User: What is the target, and where does the nanobody sit on it?

Target: MSKKKQNIDVNLDEKKNSKGEVVQTLKIGSELIGEITTKESGMVADYRHKKTFPVKTVDEGIQMLISEYNLHH

Starting nanobody: QVQLQESGGGLVQAGGSLRLSCAASERTDSIKRMGWFRQGPGKEREFAAAIILDYGVTYYADSVKGRFTISRDNDKNTVYLQMNSLKPDDTAVYYCAAQTDEGFNFYRTEKEYDYWGQGTQVTVSS

The two are predicted to dock like this:
Amino acid sequence: MSKKKQNIDVNLDEKKNSKGEVVQTLKIGSELIGEITTKESGMVADYRHKKTFPVKTVDEGIQMLISEYNLHH
Amino acid sequence: QVQLQESGGGLVQAGGSLRLSCAASERTDSIKRMGWFRQGPGKEREFAAAIILDYGVTYYADSVKGRFTISRDNDKNTVYLQMNSLKPDDTAVYYCAAQTDEGFNFYRTEKEYDYWGQGTQVTVSS
């Protein structure tokens, strides 16, 4: 069985928080990298509850979160 | 201008597998995301899976998570949908969709995609 040779999957999921705001979660495997929350005041990417970035789009949020992950990995 | 051609649909028994392909007429470096939607009998068209081509980031509807896998072949301008453990409820016309614009807001709606294939029928018998 060669499952250990597979590349790490990067997965994006979508949910709503208790305020009804849309939250995209970014994971590698089962490990949460961060969340991108769309608020009335703007969109915010949150790296593992340690660091936040205002972003204009989900693409920008994903880029910022992946960059932070690579910097601390 | 992007044109999409689906293939791989067909008839399969429950528990079986199928692999759908979607070939794009344009180089994949101009396409930013591709995805699959499906429309079952008497239902609205719904999101199934998508991939952001720059990073290979995938997203799935809850109904297919763990059973379907979207992947890409950048050299051939093709994305694939591997469908395993198929159920009768997976019976649908499957549509490939694509978007070339950067800076998308990821919503699982048809309005986020400007380019569409004509669909391929998947029928899962019980």
């Amino acid at each position: 069985m060669s499952k250990k040779k597979q590349n790490i999957d990067v997965n994006l999921d979508e949910k709503k928080n208790s305020k009804g705001e849309v939250v995209q979660t970014l994971k590698i495997g089962s490990e949460l990298i961060g969340e991108i929350t769309t608020k009335e005041s703007g969109m915010v990417a949150d790296y593992r509850h340690k660091k936040t970035f205002p972003v204009k789009t989900v693409d920008e949020g994903i880029q910022m979160l992946i960059s932070e992950y690579n910097l601390h990995h | 201008q992007v044109q999409l051609q689906e293939s791989g649909g067909g008839l399969v028994q429950a528990g079986g597998s199928l692999r759908l392909s979607c070939a794009a007429s344009e180089r994949t470096d101009s396409i930013k995301r591709m995805g699959w939607f499906r429309q079952g009998p008497g239902k609205e068209r719904e999101f199934a899976a998508a991939i952001i081509l720059d990073y290979g980031v995938t997203y799935y509807a809850d109904s297919v998570k763990g059973r379907f896998t979207i992947s890409r072949d950048n050299d051939k301008n093709t994305v694939y949908l591997q469908m395993n453990s198929l159920k009768p409820d997976d019976t649908a016309v499957y549509y490939c969709a694509a978007q070339t614009d950067e800076g998308f807001n990821f919503y699982r709606t048809e309005k986020e995609y400007d380019y569409w294939g004509q669909g391929t029928q998947v029928t899962v018998s019980s």

Expert: It is a DUF2969 domain-containing protein from Lactobacillaceae. The site includes a strand running from Val10 to Glu14 and a helix spanning Val58 to Ser67. Numbering is sequential along each chain, with no antibody scheme. All structures and binding outcomes here are computed, without experimental support.

User: Does Thr58Ile in CDR2, with Tyr107Met in CDR3, weaken or strengthen binding?

Expert: It strengthens predicted binding, and this variant becomes the reference. Binder Ile58 gives up threonine's side-chain hydrogen bond, but keeps the backbone bonds to target Val10 and Leu12 and packs against Asp9. Binder Met107 reaches target Leu12, whereas tyrosine only grazed Glu14. Added hydrophobic contact may help, though neither mutation is tested alone.

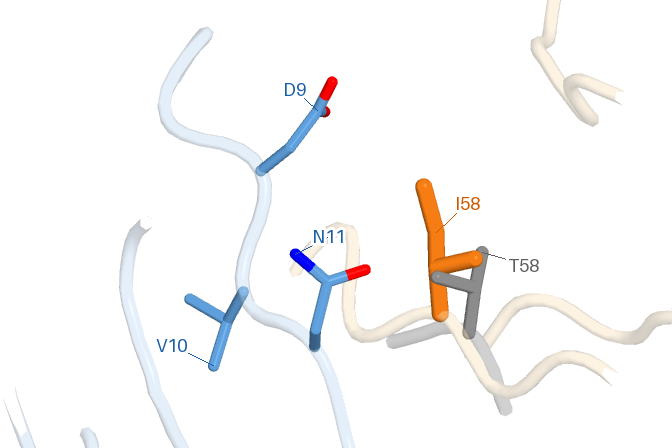
Thr58Ile beside target Asp9, Val10 and Asn11, with the old side chain gray, the new orange and target residues blue. The close-ups each come from a single predicted structure, whose polar contacts are dashed; only those that persist from model to model count as bonds in the text.

User: What is the net effect of Phe104Tyr in CDR3?

Expert: A predicted loss. Binder Phe104 forms backbone hydrogen bonds with target Val58 and Asp59 and rests against Asp59 and Ile62. Tyrosine loses the Asp59 bond and the Ile62 contact, suggesting its hydroxyl suits this nonpolar spot poorly.

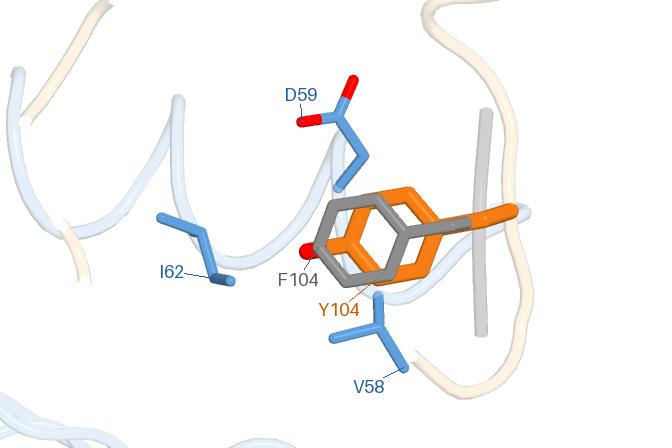
Phe104Tyr with target Val58, Asp59 and Ile62.

User: Identify the impact of Val57Tyr in CDR2.

Expert: Predicted binding strength falls sharply. Binder Val57 nestles against target Val10, while the tyrosine variant has no reliable docked position. The ring is probably too bulky here.

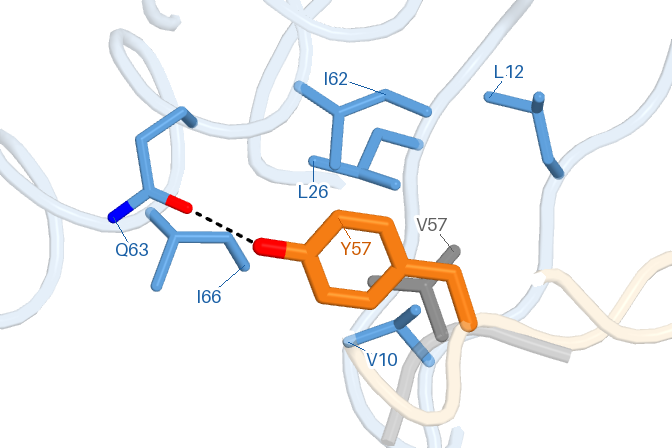
Val57Tyr among target Val10, Leu12, Leu26 and Ile62.

User: Does Val57Phe with Phe104Tyr weaken or strengthen binding?

Expert: It greatly weakens predicted binding, leaving no trustworthy arrangement. Phe104Tyr alone costs less, so a ring at binder position 57 again looks harmful, even without a hydroxyl.

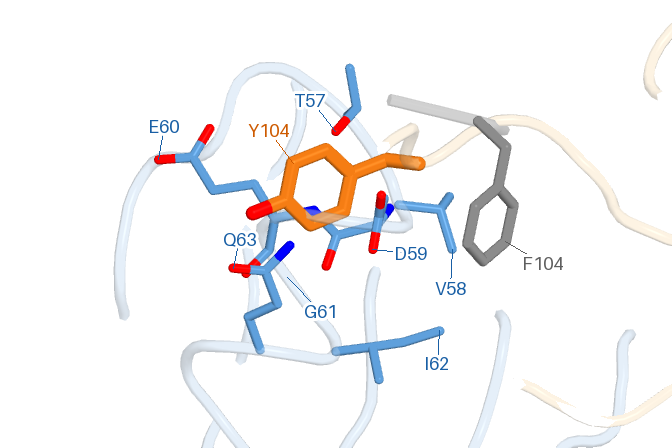
Phe104Tyr near target Val58, Asp59 and Ile62, with the variant laid onto the earlier design's pose.

User: What is the net effect of Gly103Asp and Phe104Arg in CDR3?

Expert: A net loss in modelled binding. Binder residues 103 and 104 lose their backbone bonds to the helix and merely brush target Thr57 and Val58. Binder Arg33 gains a salt bridge to target Asp59, apparently too little compensation.

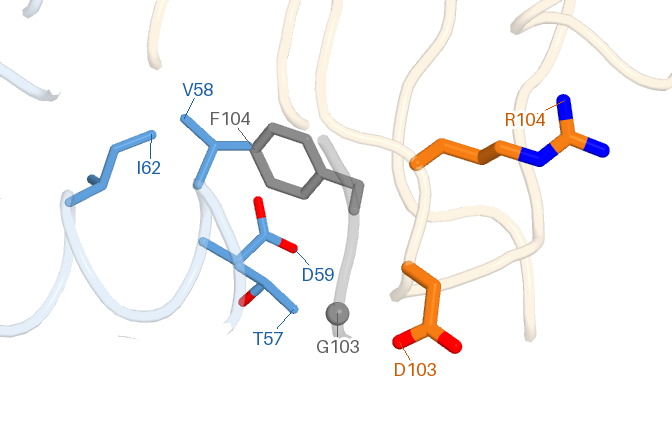
Phe104Arg and Gly103Asp with target Thr57, Val58, Asp59 and Ile62.

User: How do Ile58Tyr and Gly103Met affect binding strength?

Expert: It is predicted to drop steeply, and the complex cannot be placed with confidence. Both binder positions normally bond to the target through their backbones, so larger side chains at either might obstruct that close approach.

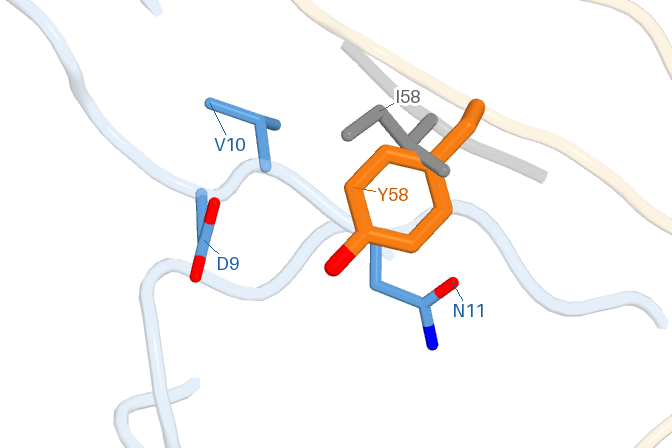
Ile58Tyr beside target Asp9, Val10 and Asn11.

User: Does Phe104Leu weaken or strengthen binding?

Expert: It weakens predicted binding greatly. Leucine only skims target Thr57, Val58 and Asp59, and the neighbouring binder Asn105 loses its hydrogen bonds to target Gln24 and Val58. Hydrophobicity alone seems insufficient; the flat phenyl ring may seat the whole loop.

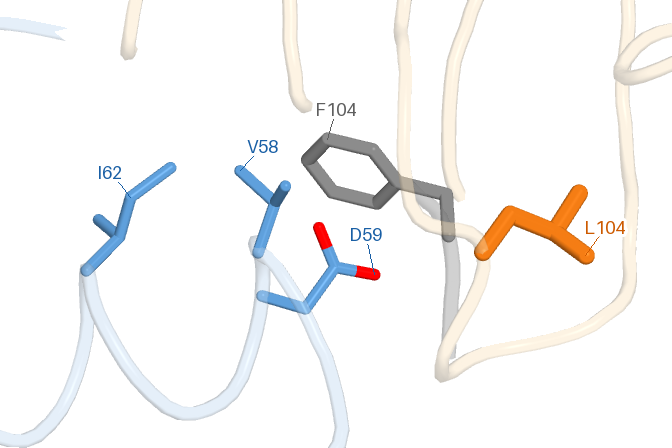
Phe104Leu with target Val58, Asp59 and Ile62.

User: What is the net effect of Tyr59Phe in CDR2?

Expert: Essentially none is predicted, so the reference stays. Binder Phe59 still lies against target Leu12 and Asp13 and adds Glu14, while binder Met107 leaves Leu12. The hydroxyl appears dispensable.

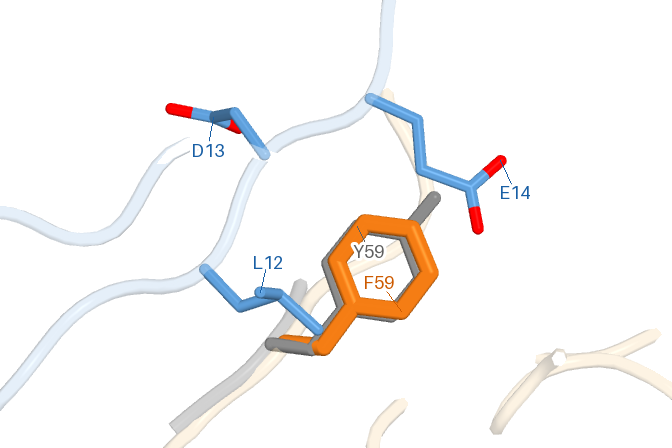
Tyr59Phe with target Leu12, Asp13 and Glu14.

User: Identify the impact of Asn105Asp and Arg108Lys in CDR3.

Expert: Computed binding strength decreases. Binder Lys108 preserves the salt bridge to target Glu14, but binder Asp105 loses asparagine's hydrogen bonds to target Gln24 and Val58 and its packing against Met43. Aspartate's side chain cannot donate a hydrogen bond, making it the likelier, though unproven, cause.

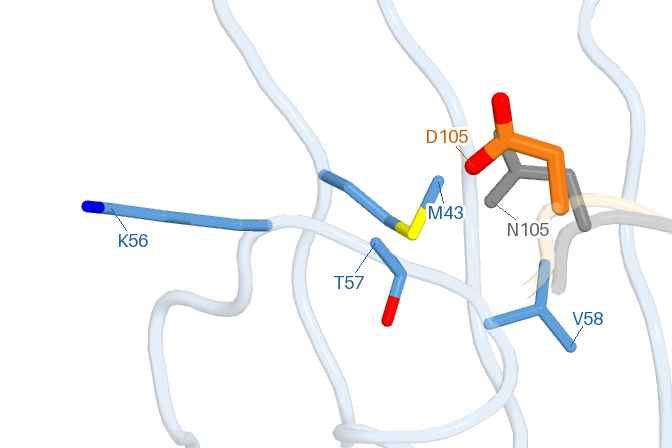
Asn105Asp with target Met43, Lys56, Thr57 and Val58.

User: Does Gly56Tyr in CDR2, with Phe106Asn in CDR3, weaken or strengthen binding?

Expert: Neither; the prediction is about steady, and the reference stands. Binder Tyr56 keeps the backbone bond to target Val10 and adds packing against Asp9. Binder residue 106 goes from marginal contact to none that lasts, and two nearby CDR3 hydrogen bonds disappear. Gains and losses may cancel.

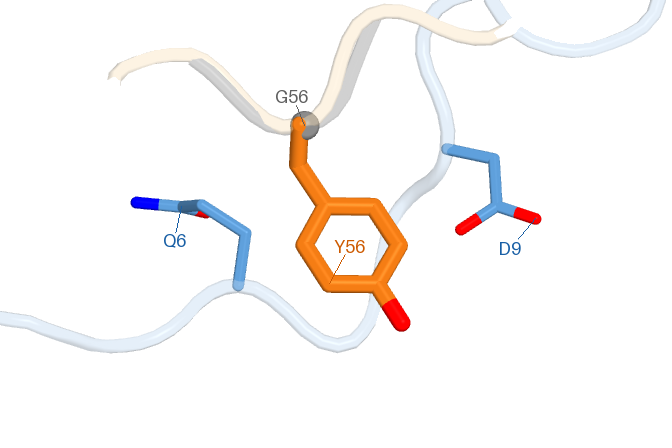
Gly56Tyr near target Gln6 and Asp9.

User: What is the net effect of Ile58Phe with Phe104Glu?

Expert: A large predicted loss, with no dependable binding geometry. An aromatic ring might crowd the target strand, while glutamate would put a negative charge beside target Asp59. Their effects cannot be separated.

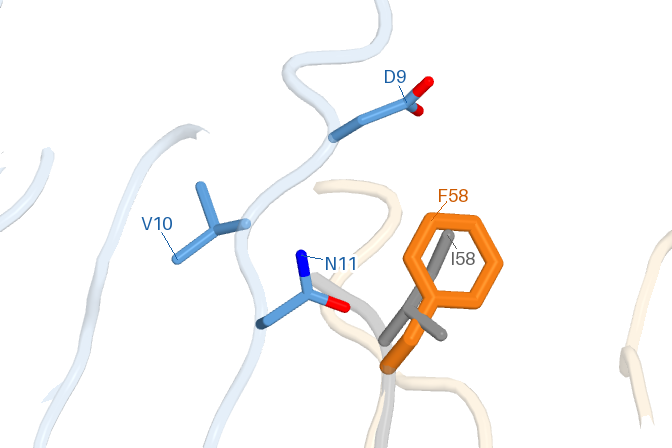
Ile58Phe beside target Asp9, Val10 and Asn11.

User: Identify the impact of Gly56Asn.

Expert: Predicted binding strength increases, making this the new reference. Binder Asn56 retains the backbone bond to target Val10 and adds a hydrogen bond to Asp9, whose carboxylate is a natural partner for an amide donor. Binder Val57 also gains contact with target Leu12 as binder Met107 loses it.

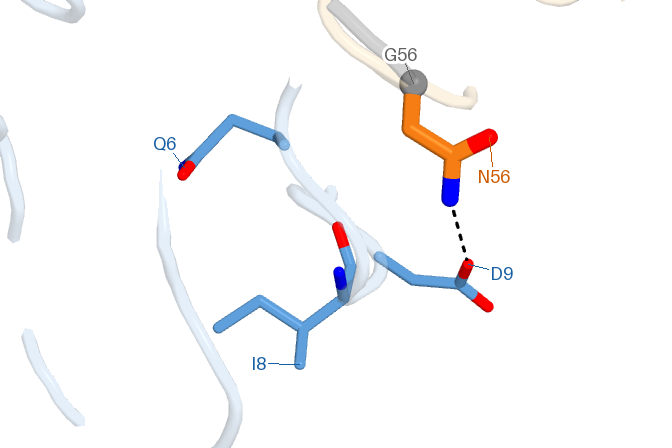
Gly56Asn near target Gln6, Ile8 and Asp9.

User: Does Tyr59Ile, with Glu102Trp in CDR3, weaken or strengthen binding?

Expert: It weakens modelled binding. Binder Ile59 keeps target Leu12 but loses Asp13. Binder Trp102 packs against target Asp59 and Gln63, which glutamate hardly reached, yet binder Phe104 slips off target Ile62. Either loss could outweigh the added contact.

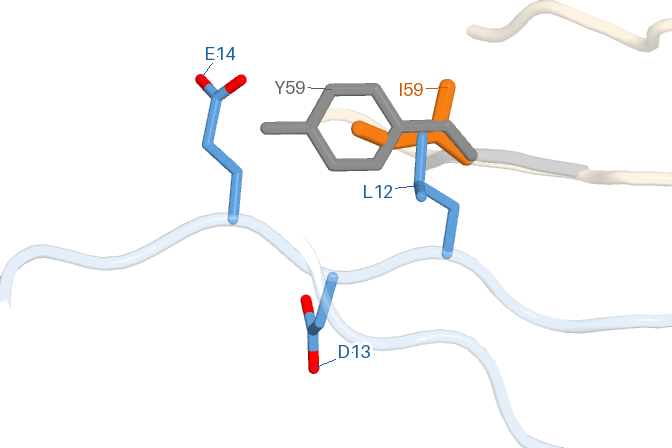
Tyr59Ile with target Leu12, Asp13 and Glu14.

User: What is the net effect of Asp101Pro and Glu102Arg in CDR3?

Expert: A predicted gain, and both mutations enter the reference. Direct contacts explain little: binder residue 101 has no stable target contact before or after, and Arg102 only brushes target Asp59. Elsewhere, binder Lys32 in CDR1 gains a salt bridge to Asp59 and Met107 regains target Leu12, although binder Gly103 loses its bond to Asp59. Removing two negative charges may ease approach to the acidic helix, and proline may stiffen the loop.

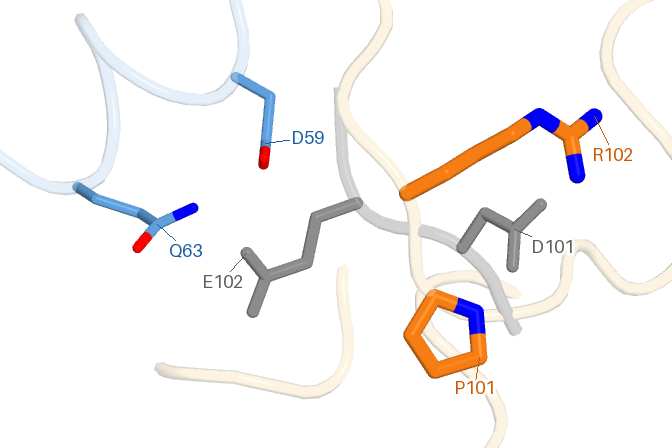
Glu102Arg and Asp101Pro with target Asp59 and Gln63.

User: How do Asn56His and Phe104Gln affect binding strength?

Expert: It decreases sharply in the prediction. Binder His56 preserves the hydrogen bonds to target Asp9 and Val10, whereas binder Gln104 loses phenylalanine's backbone bonds and packing on the helix. That points toward position 104 without isolating it.

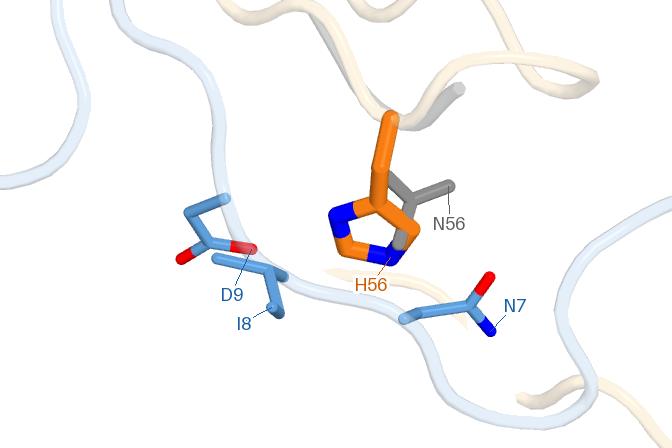
Asn56His near target Asn7, Ile8 and Asp9.

User: Does Tyr55Asn in CDR2, with Arg108Pro, weaken or strengthen binding?

Expert: It greatly weakens predicted binding, and no convincing complex emerges. Binder Tyr55 leans on target Ile66, while binder Arg108 now only grazes target Glu14. Losing the ring's hydrophobic contact or distorting CDR3 with proline could each be responsible.

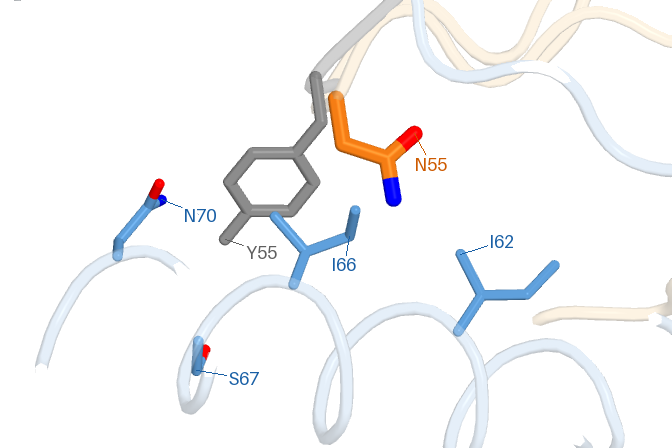
Tyr55Asn near target Ile62, Ile66, Ser67 and Asn70, with the variant laid onto the earlier design's pose.

User: Which design comes out best?

Expert: The one carrying Gly56Asn, Thr58Ile, Asp101Pro, Glu102Arg and Tyr107Met. It is predicted to bind far better than the start, with a confidently modelled interface.

Its sequence: QVQLQESGGGLVQAGGSLRLSCAASERTDSIKRMGWFRQGPGKEREFAAAIILDYNVIYYADSVKGRFTISRDNDKNTVYLQMNSLKPDDTAVYYCAAQTPRGFNFMRTEKEYDYWGQGTQVTVSS

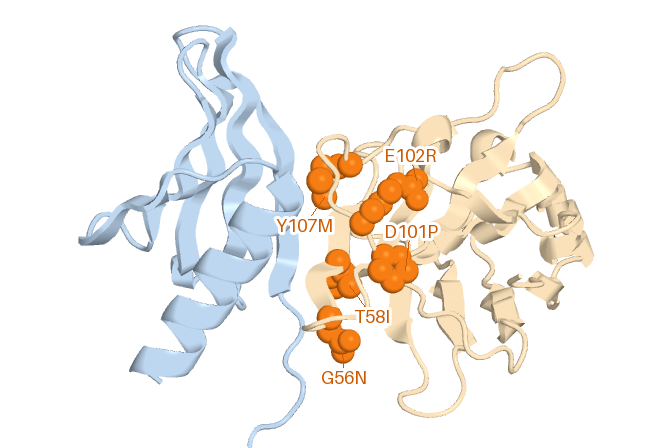
The final complex, with the target pale blue, the binder pale orange and side chains that differ from the start as orange spheres.

User: What does this target want from a binder?

Expert: Along the target strand, the predictions favor backbone pairing of binder positions 56 and 58 with target Val10 and Leu12. They favor a hydrogen-bond donor at 56 for target Asp9, and branched aliphatic side chains at 57 and 58. An aromatic at binder 59 and methionine at 107 cover target Leu12, while framework Lys65 pairs with target Asp13.

On the helix, they favor binder Phe104 against target Asp59 and Ile62, Asn105 bonding to the backbone of target Val58, and Tyr55 against target Ile66. Positive charge near target Asp59, as binder Lys32 supplies, also appears useful.

They argue against aromatic rings at binder 57 or 58, replacing Phe104, and acidic residues at 103 to 105, although much of that evidence comes from paired mutations.